The target is a TrfB transcriptional repressor protein domain-containing protein from Pseudomonadota.

Target sequence: MAKTPTMTADEFEALRPRLRRLALDTVDIARAVLVDGMTPPDVAARYGMTRQRVHGIVKRFRAAAQEVPTGWRRVEVWLPPEMAAQVKAMADKARSDHASSGSSGVSE

Starting antibody Fv, with its heavy (HC) and light (LC) chains each numbered sequentially: VH: QITLKESGPTLVKPTQTLTLTCTVSGFSLTSYTIHWIRQPPGKALEWLGVIYDKGEIGYNAAFMSRLTITKDNSKNQVVLTMNNMDPVDTATYYCARSRPLHGASDYWGQGTLVTVSS VL: DIQMTQSPSSLSASVGDRVTITCKASQDLDYDLAWYQQKPGKAPKLLIYDATTLYTGVPDRFSGSGYGTDFTFTISSLQPEDIATYFCQQHLFYPYTFGQGTKLEIK

This is the structural model for those sequences.
């Protein structure tokens, strides 16, 4: 049974700037699975490639998705040194808290 | 029979613009991807760029500022334009096709040697 | 850019010998690697795609193995018509990059 899509088209496109060095073929294979909901065997059969290649490509995109949580924003500003240190500490804590939630219980 | 054939000038002076045409037969440009690849004498093959079956283009960033790839599906032609040629651009230029999403090129043209010299 | 390093750069072998050529990538390619044969004065021919899959019409004495960064191309029993240069290509990242080639000669 084919699985439903695992992310929206908007979520996928938001991920693409982090994956800019990948060939367009690679991006299209990932989109077919993650957005369009095709299974790796279906993609492999339709386009004449191995399921191993399709799985490897999808794995790269899933790993990239875990690195940038939905809804996070990049901010770039000039700050005095002490304030810059505070902002870095906030960013470090946010990343640490996110990583801990992914591996810890939900009671927090 | 699937064929690709590169045509254009074989001698170009430095600073001139090279235009090469890849004429294909036995398949449709709306169904296959075309790559441009060159091989300097005695050196490794070097990928220049690609034009997809749907018309989207990918370039090697090293050539992006002086490279244009276009195609005309009705004429079975893909055109490479490369500005500001230099003697280091002397190479055999190939066009090659790949199946959509495949990346590997299953049919290549015979290639055309382009010499850039004063 | 992804560096593709082949070993050896040239090799001489007898008819019937098993020949092995390696290709190392500077980054993990998973299975996005192809092998080509180029005879003198001719265009390259695709032999193997997706690292391990034999292209249609290619004799089964040719094979490919590996994934990730280390890939191997093998001719199980060398034939006289196999005189050529062999090279790998990655197609996961732009720009696509090729190995420098391995020139194969018959003793």

All structures and binding effects here are predicted by computation, not measured in a laboratory.

The first variant combines HC G103I, LC D32S and LC F93D. Originally, the glycine's backbone hydrogen-bonds to target D25, the aspartate salt-bridges target R53, and the phenylalanine rests against target R21 and L22. In the starting design, these swaps are predicted to be highly unfavorable to binding. No reliable pose emerges to separate their effects, and the start remains the current lead.

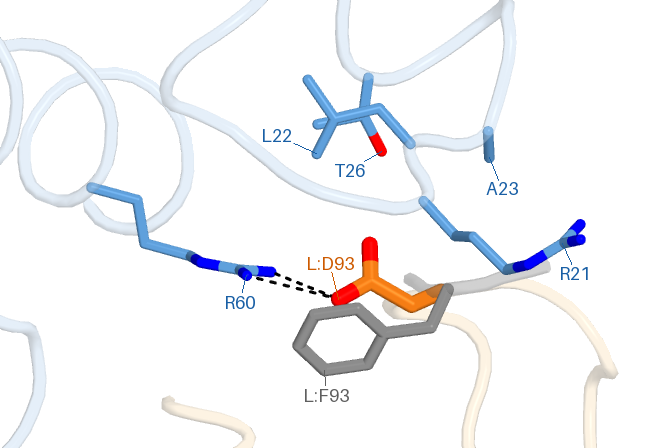
LC F93D near target R21, L22 and A23, with the old side chain gray, the new one orange and target residues blue. Dashes in these pictures mark polar contacts in a single prediction; the text counts only contacts that most of the models share.

HC L101G, HC H102Q and LC F93E alter a leucine lying against target D25, D28, I29 and Y47, a histidine bonded to the backbone of target G48, and the same phenylalanine. With these introduced, predicted affinity falls. The pose is uncertain, leaving the cause open.

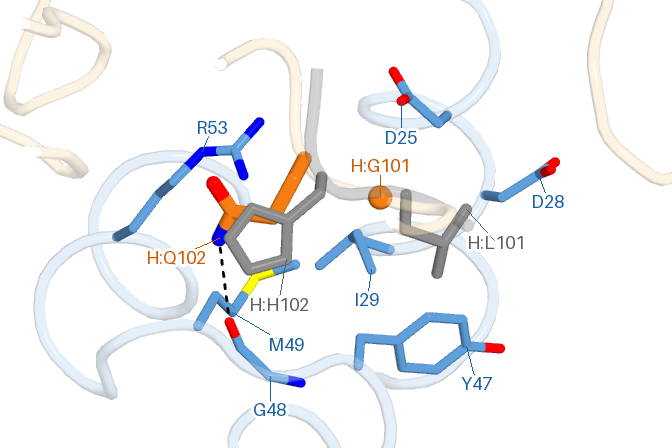
HC L101G and H102Q near target D25, Y47 and G48.

HC H102R replaces that histidine, while LC L92F replaces a leucine nestled against target L22, T26 and R60. Against the target, this variant is predicted to perform far worse than the current lead. Its contacts are unresolved, so neither swap can be singled out.

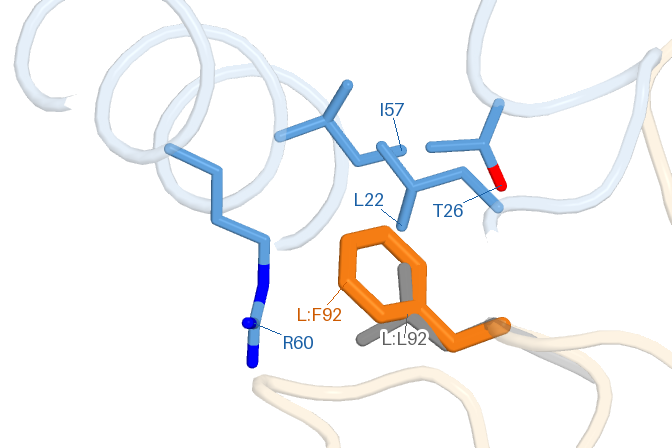
LC L92F, overlaid on the earlier pose, near target L22, T26 and R60.

LC L92I and LC F93D change neighbors that together cover target R21, L22, T26 and R60. If they go ahead, the current lead is expected to remain much the better binder. No dependable pose results, but exchanging an aromatic ring for a charge may sacrifice useful packing.

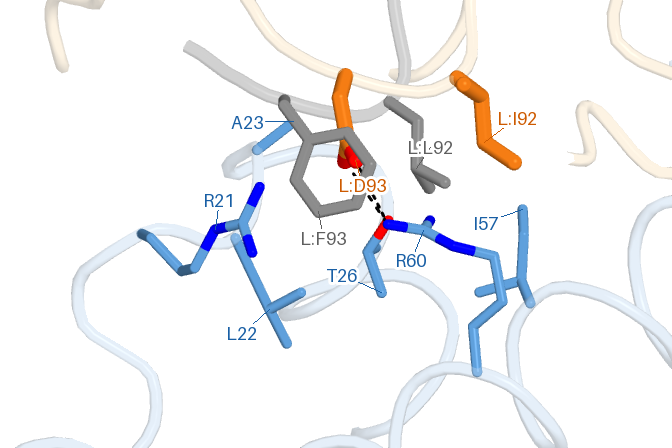
LC L92I and F93D near target R21, L22 and T26.

HC G103W puts a large ring on the glycine whose backbone bonds to target D25. Once it is made, the modelled interaction is severely undermined. The complex is poorly defined; the loop probably needs glycine's small size or backbone freedom.

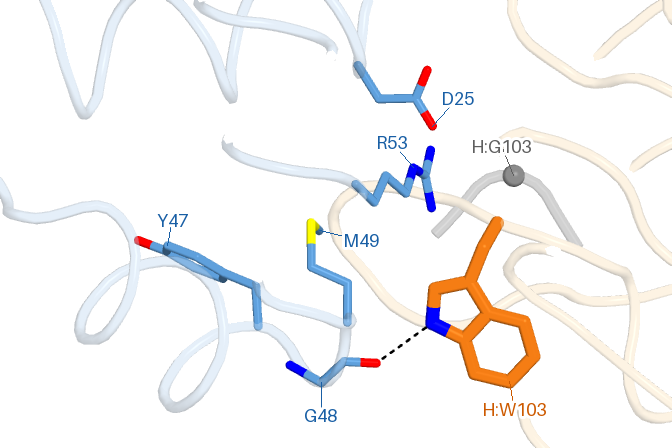
HC G103W near target D25, Y47 and R53.

LC D32W replaces the aspartate paired with target R53. In the current lead, it seems unfavorable to predicted binding. The tryptophan cannot be placed reliably, but a bulky neutral ring cannot supply the salt bridge, which likely contributes.

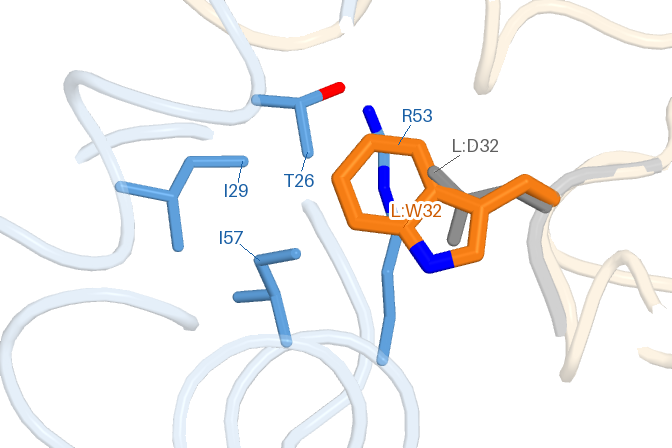
LC D32W near target T26, R53 and I57.

HC L101G alone removes the side chain lying against target D25, D28, I29 and Y47. With it introduced, computed affinity holds about steady, and the swap is not kept. The backbone bond to target R53 survives. HC Y52 gains a bond to the backbone of target L24 and HC H102 meets target M49, while LC D50 loses a bond to target T50. The leucine's packing appears dispensable here, or compensated.

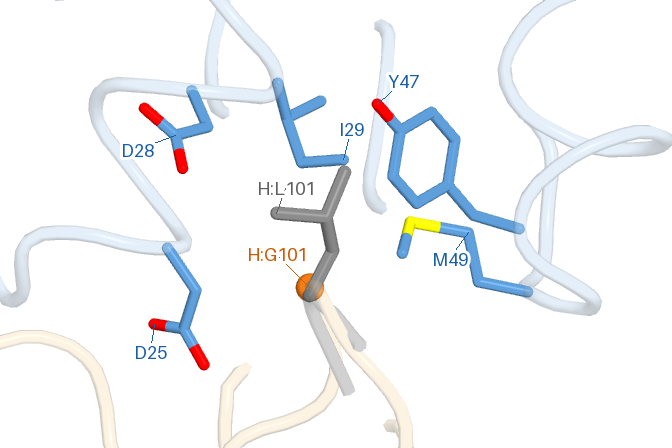
HC L101G near target D28, I29 and Y47.

LC L92W enlarges the leucine beside target L22 and R60, whose backbone bonds to target A23 and T26. This variant is predicted to perform far worse than the current lead. No trustworthy pose is found; the indole may crowd the site and disturb those bonds.

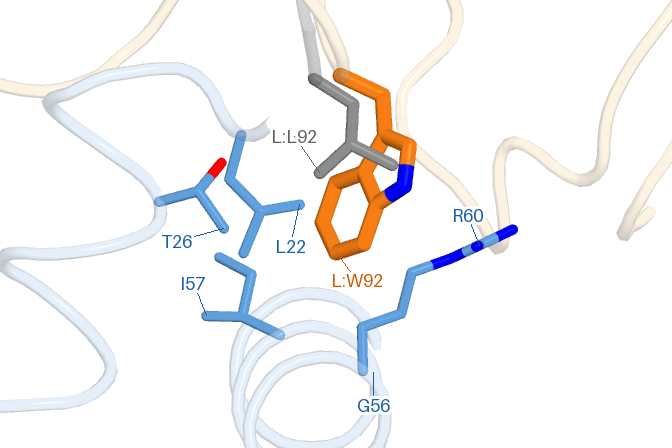
LC L92W near target L22, T26 and R60.

HC P100Y, HC L101N and LC H91D come together. The proline grazes target Y47, the leucine packs against it, and the histidine skims target A23, T26 and R53. If these go ahead, the current lead is expected to bind far better than the variant. Contacts are uncertain, though losing proline's rigidity could unsettle the loop.

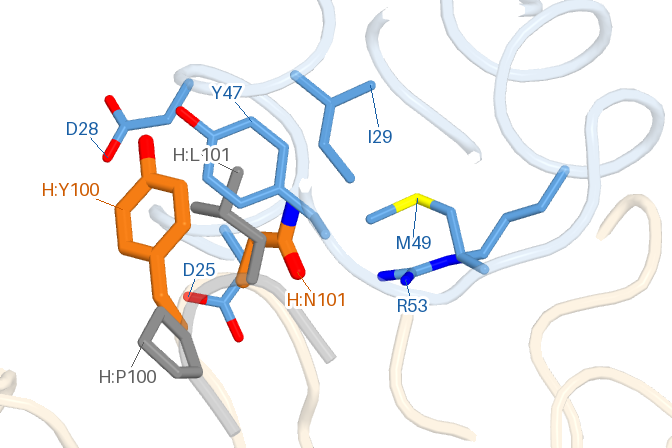
HC L101N and P100Y, overlaid on the earlier pose, near target D25, I29 and Y47.

HC H102R and LC H91Y replace two histidines, the former bonded to the backbone of target G48, the latter brushing target R53. Once both are made, the predicted interaction is strengthened, and this becomes the current lead. HC R102 keeps the G48 bond and adds a backbone bond to target R53, which also gains packing from LC Y91 and a salt bridge from LC D50. Enclosing R53 more fully plausibly outweighs the lost bond between HC G103 and target D25, though neither swap earns sole credit.

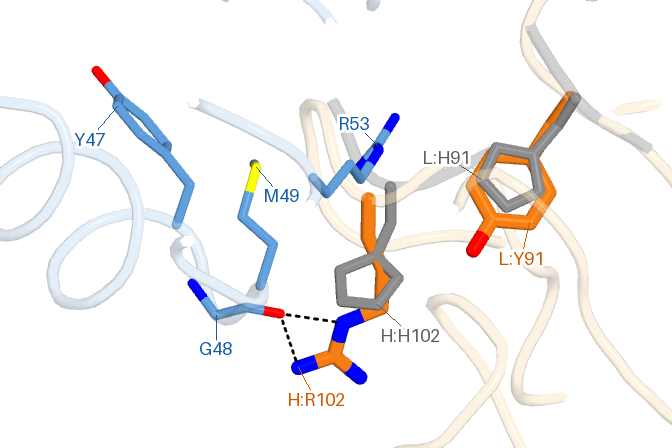
HC H102R and LC H91Y near target G48 and R53.

HC Y52Q removes a ring resting on target L24 and D25, and LC Y91E removes the one against target R53. Placed in the current lead, the pair seems strongly unfavorable to modelled binding. Without a credible pose, lost aromatic packing is only a likely explanation.

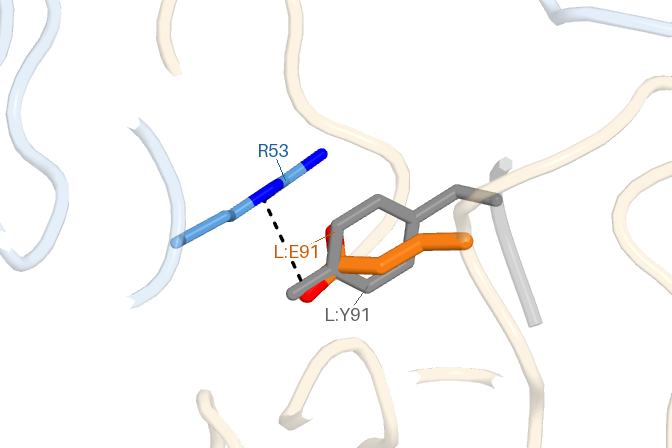
LC Y91E beside target R53.

LC T53I changes a threonine in faint contact with target T50. With it introduced, predicted affinity drops. The isoleucine packs against T50, but LC D50 stops doing so, and HC L101 loses its packing with target D28. The larger side chain may displace more useful contacts.

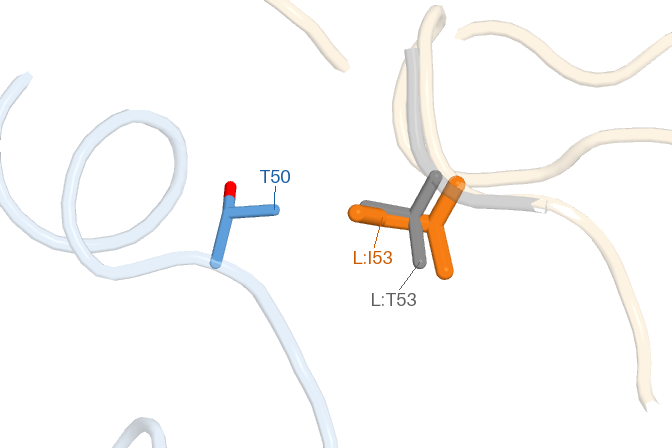
LC T53I beside target T50.

HC K54N, HC L101G and LC L29I change, respectively, a lysine with no lasting target contact, the leucine against target I29 and Y47, and a leucine grazing target R60. The variant is computed to perform far worse than the current lead. HC G101 bonds through its backbone to target D25 and R53, but HC R102 loses its R53 bond and LC L92 loses its hold on target T26. Those losses may explain the decline, which cannot be pinned on one swap.

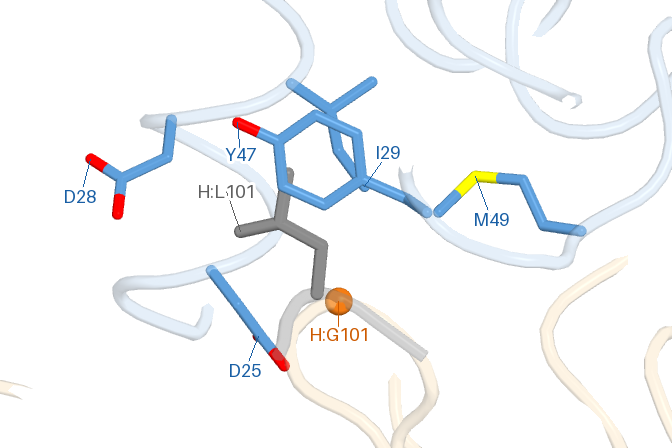
HC L101G near target D25, I29 and Y47.

HC L101M replaces that same HC leucine, while LC Y91H reverts the tyrosine against target R53. If both go ahead, the current lead is expected to stay the better binder. Methionine keeps most of the leucine's packing and histidine still meets R53, so the contacts do not readily explain the difference.

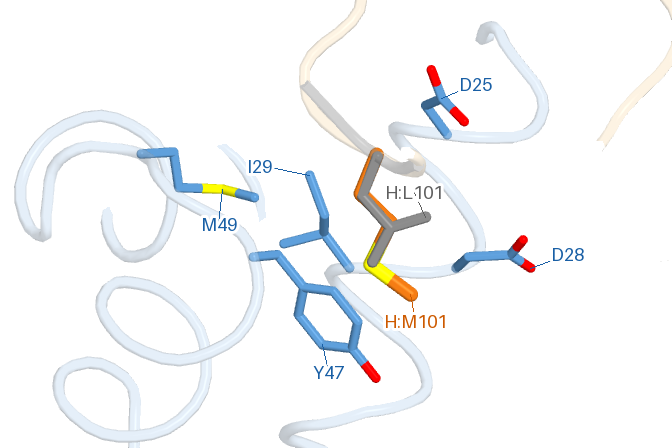
HC L101M near target D28, I29 and Y47.

LC L92F, now alone, replaces the leucine against target L22, T26 and R60. Once it is made, the predicted interaction is greatly weakened, with no settled pose. Together with the tryptophan result, this suggests that aromatic rings fit poorly here.

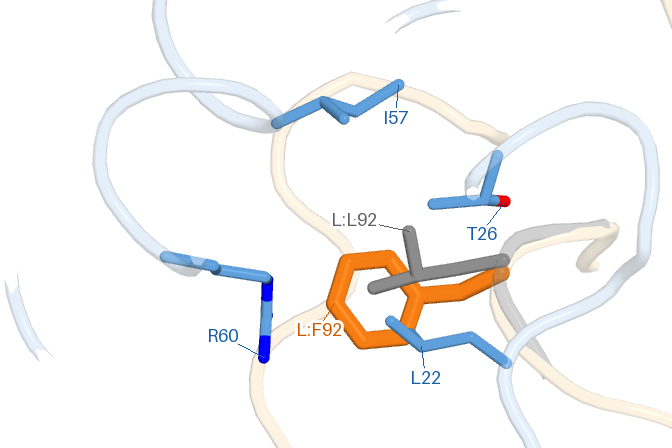
LC L92F, overlaid on the earlier pose, near target T26, I57 and R60.

LC D28E lengthens an aspartate salt-bridged to target R60. LC Y94E replaces a tyrosine that covers target A23 and L24 and pairs backbones with target R21. Together they appear highly unfavorable to predicted binding. The geometry is unresolved, but glutamate probably suits that nonpolar patch poorly.

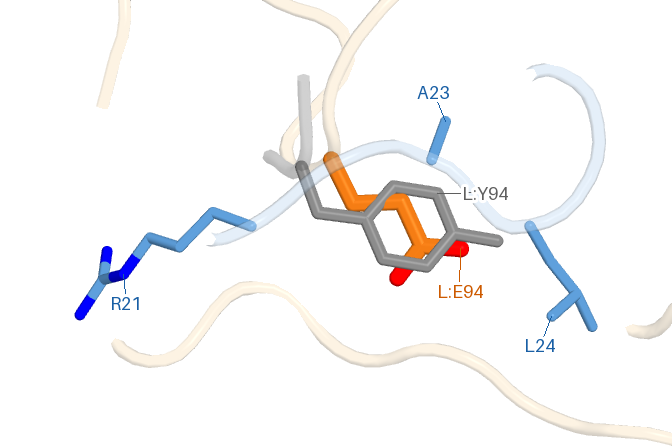
LC Y94E, overlaid on the earlier pose, near target R21, A23 and L24.

LC L29V shortens the leucine that grazes target R60. With it introduced, predicted affinity rises, and the variant becomes the current lead. Valine makes no persistent target contact, so the contacts offer no explanation. It might help position LC D28 and D30 toward R60.

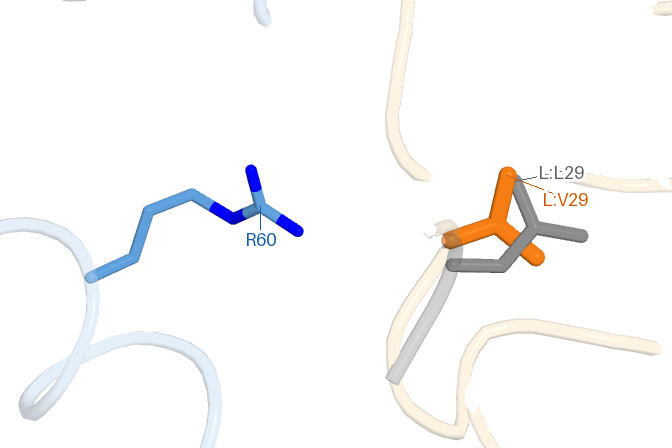
LC L29V near target R60.

HC I34V, LC T53A and LC Y96P change an isoleucine without stable target contact, a threonine skimming target T50, and a tyrosine that touches target A23 and hydrogen-bonds to target D25. This variant is predicted to outperform the current lead and replaces it. Alanine still skims T50, while valine and proline make no lasting contact. LC Y94 gains packing on target L24, and HC E56 approaches the like-charged target D28. These mixed changes do not clearly explain the gain; proline may favor a useful loop shape, but no swap is isolated.

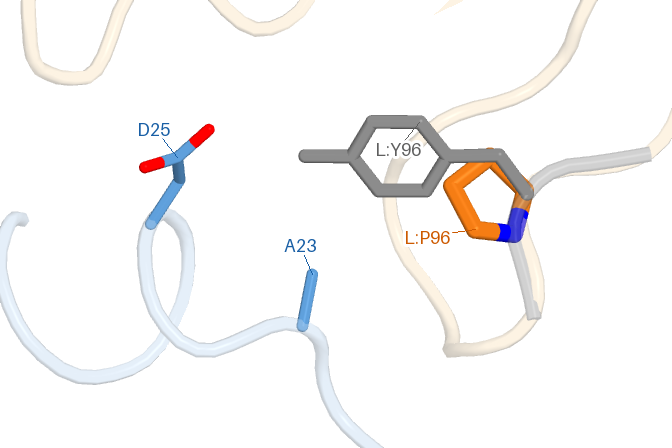
LC Y96P near target A23 and D25.

The best design overall carries HC I34V and H102R with LC L29V, T53A, H91Y and Y96P. It is predicted to bind far better than the start, with a confidently modelled interface.

Its sequence: VH: QITLKESGPTLVKPTQTLTLTCTVSGFSLTSYTVHWIRQPPGKALEWLGVIYDKGEIGYNAAFMSRLTITKDNSKNQVVLTMNNMDPVDTATYYCARSRPLRGASDYWGQGTLVTVSS VL: DIQMTQSPSSLSASVGDRVTITCKASQDVDYDLAWYQQKPGKAPKLLIYDATALYTGVPDRFSGSGYGTDFTFTISSLQPEDIATYFCQQYLFYPPTFGQGTKLEIK

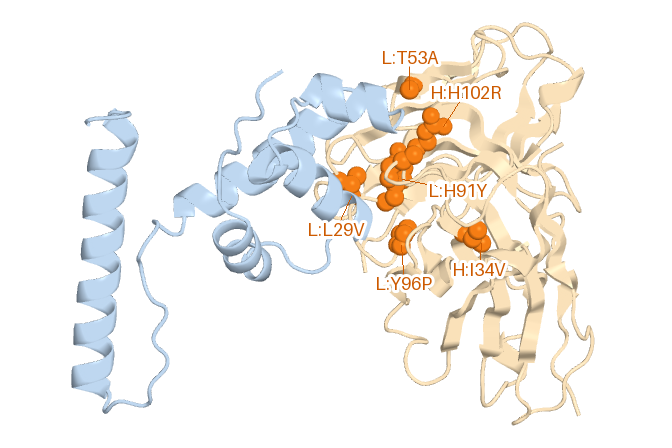
The whole final complex, with the target pale blue, the binder pale orange and side chains that differ from the start as orange spheres.

The predictions favor a binder that surrounds target R53 with acids at LC 32 and 50, tyrosines at LC 31 and 91, and backbone bonds from HC L101 and R102. Aspartates at LC 28 and 30 meet target R60. Along target R21 to T26, the favored arrangement combines backbone pairing with nonpolar packing, using leucine at LC 92 and aromatic rings at LC 93, LC 94 and HC 52, although those rings are changed only alongside other swaps.

The models also favor valine at LC 29 and accommodate alanine at LC 53 and proline at LC 96. HC 101 tolerates glycine in the starting design, so its backbone may matter more than its side chain. The clearest things to avoid, for predicted binding, are aromatic bulk at LC 92, a large residue in place of HC G103, tryptophan in place of LC D32, and isoleucine at LC 53. Extra acids at LC 91, 93 or 94 appear only in variants predicted to bind worse, despite the target's nearby arginines.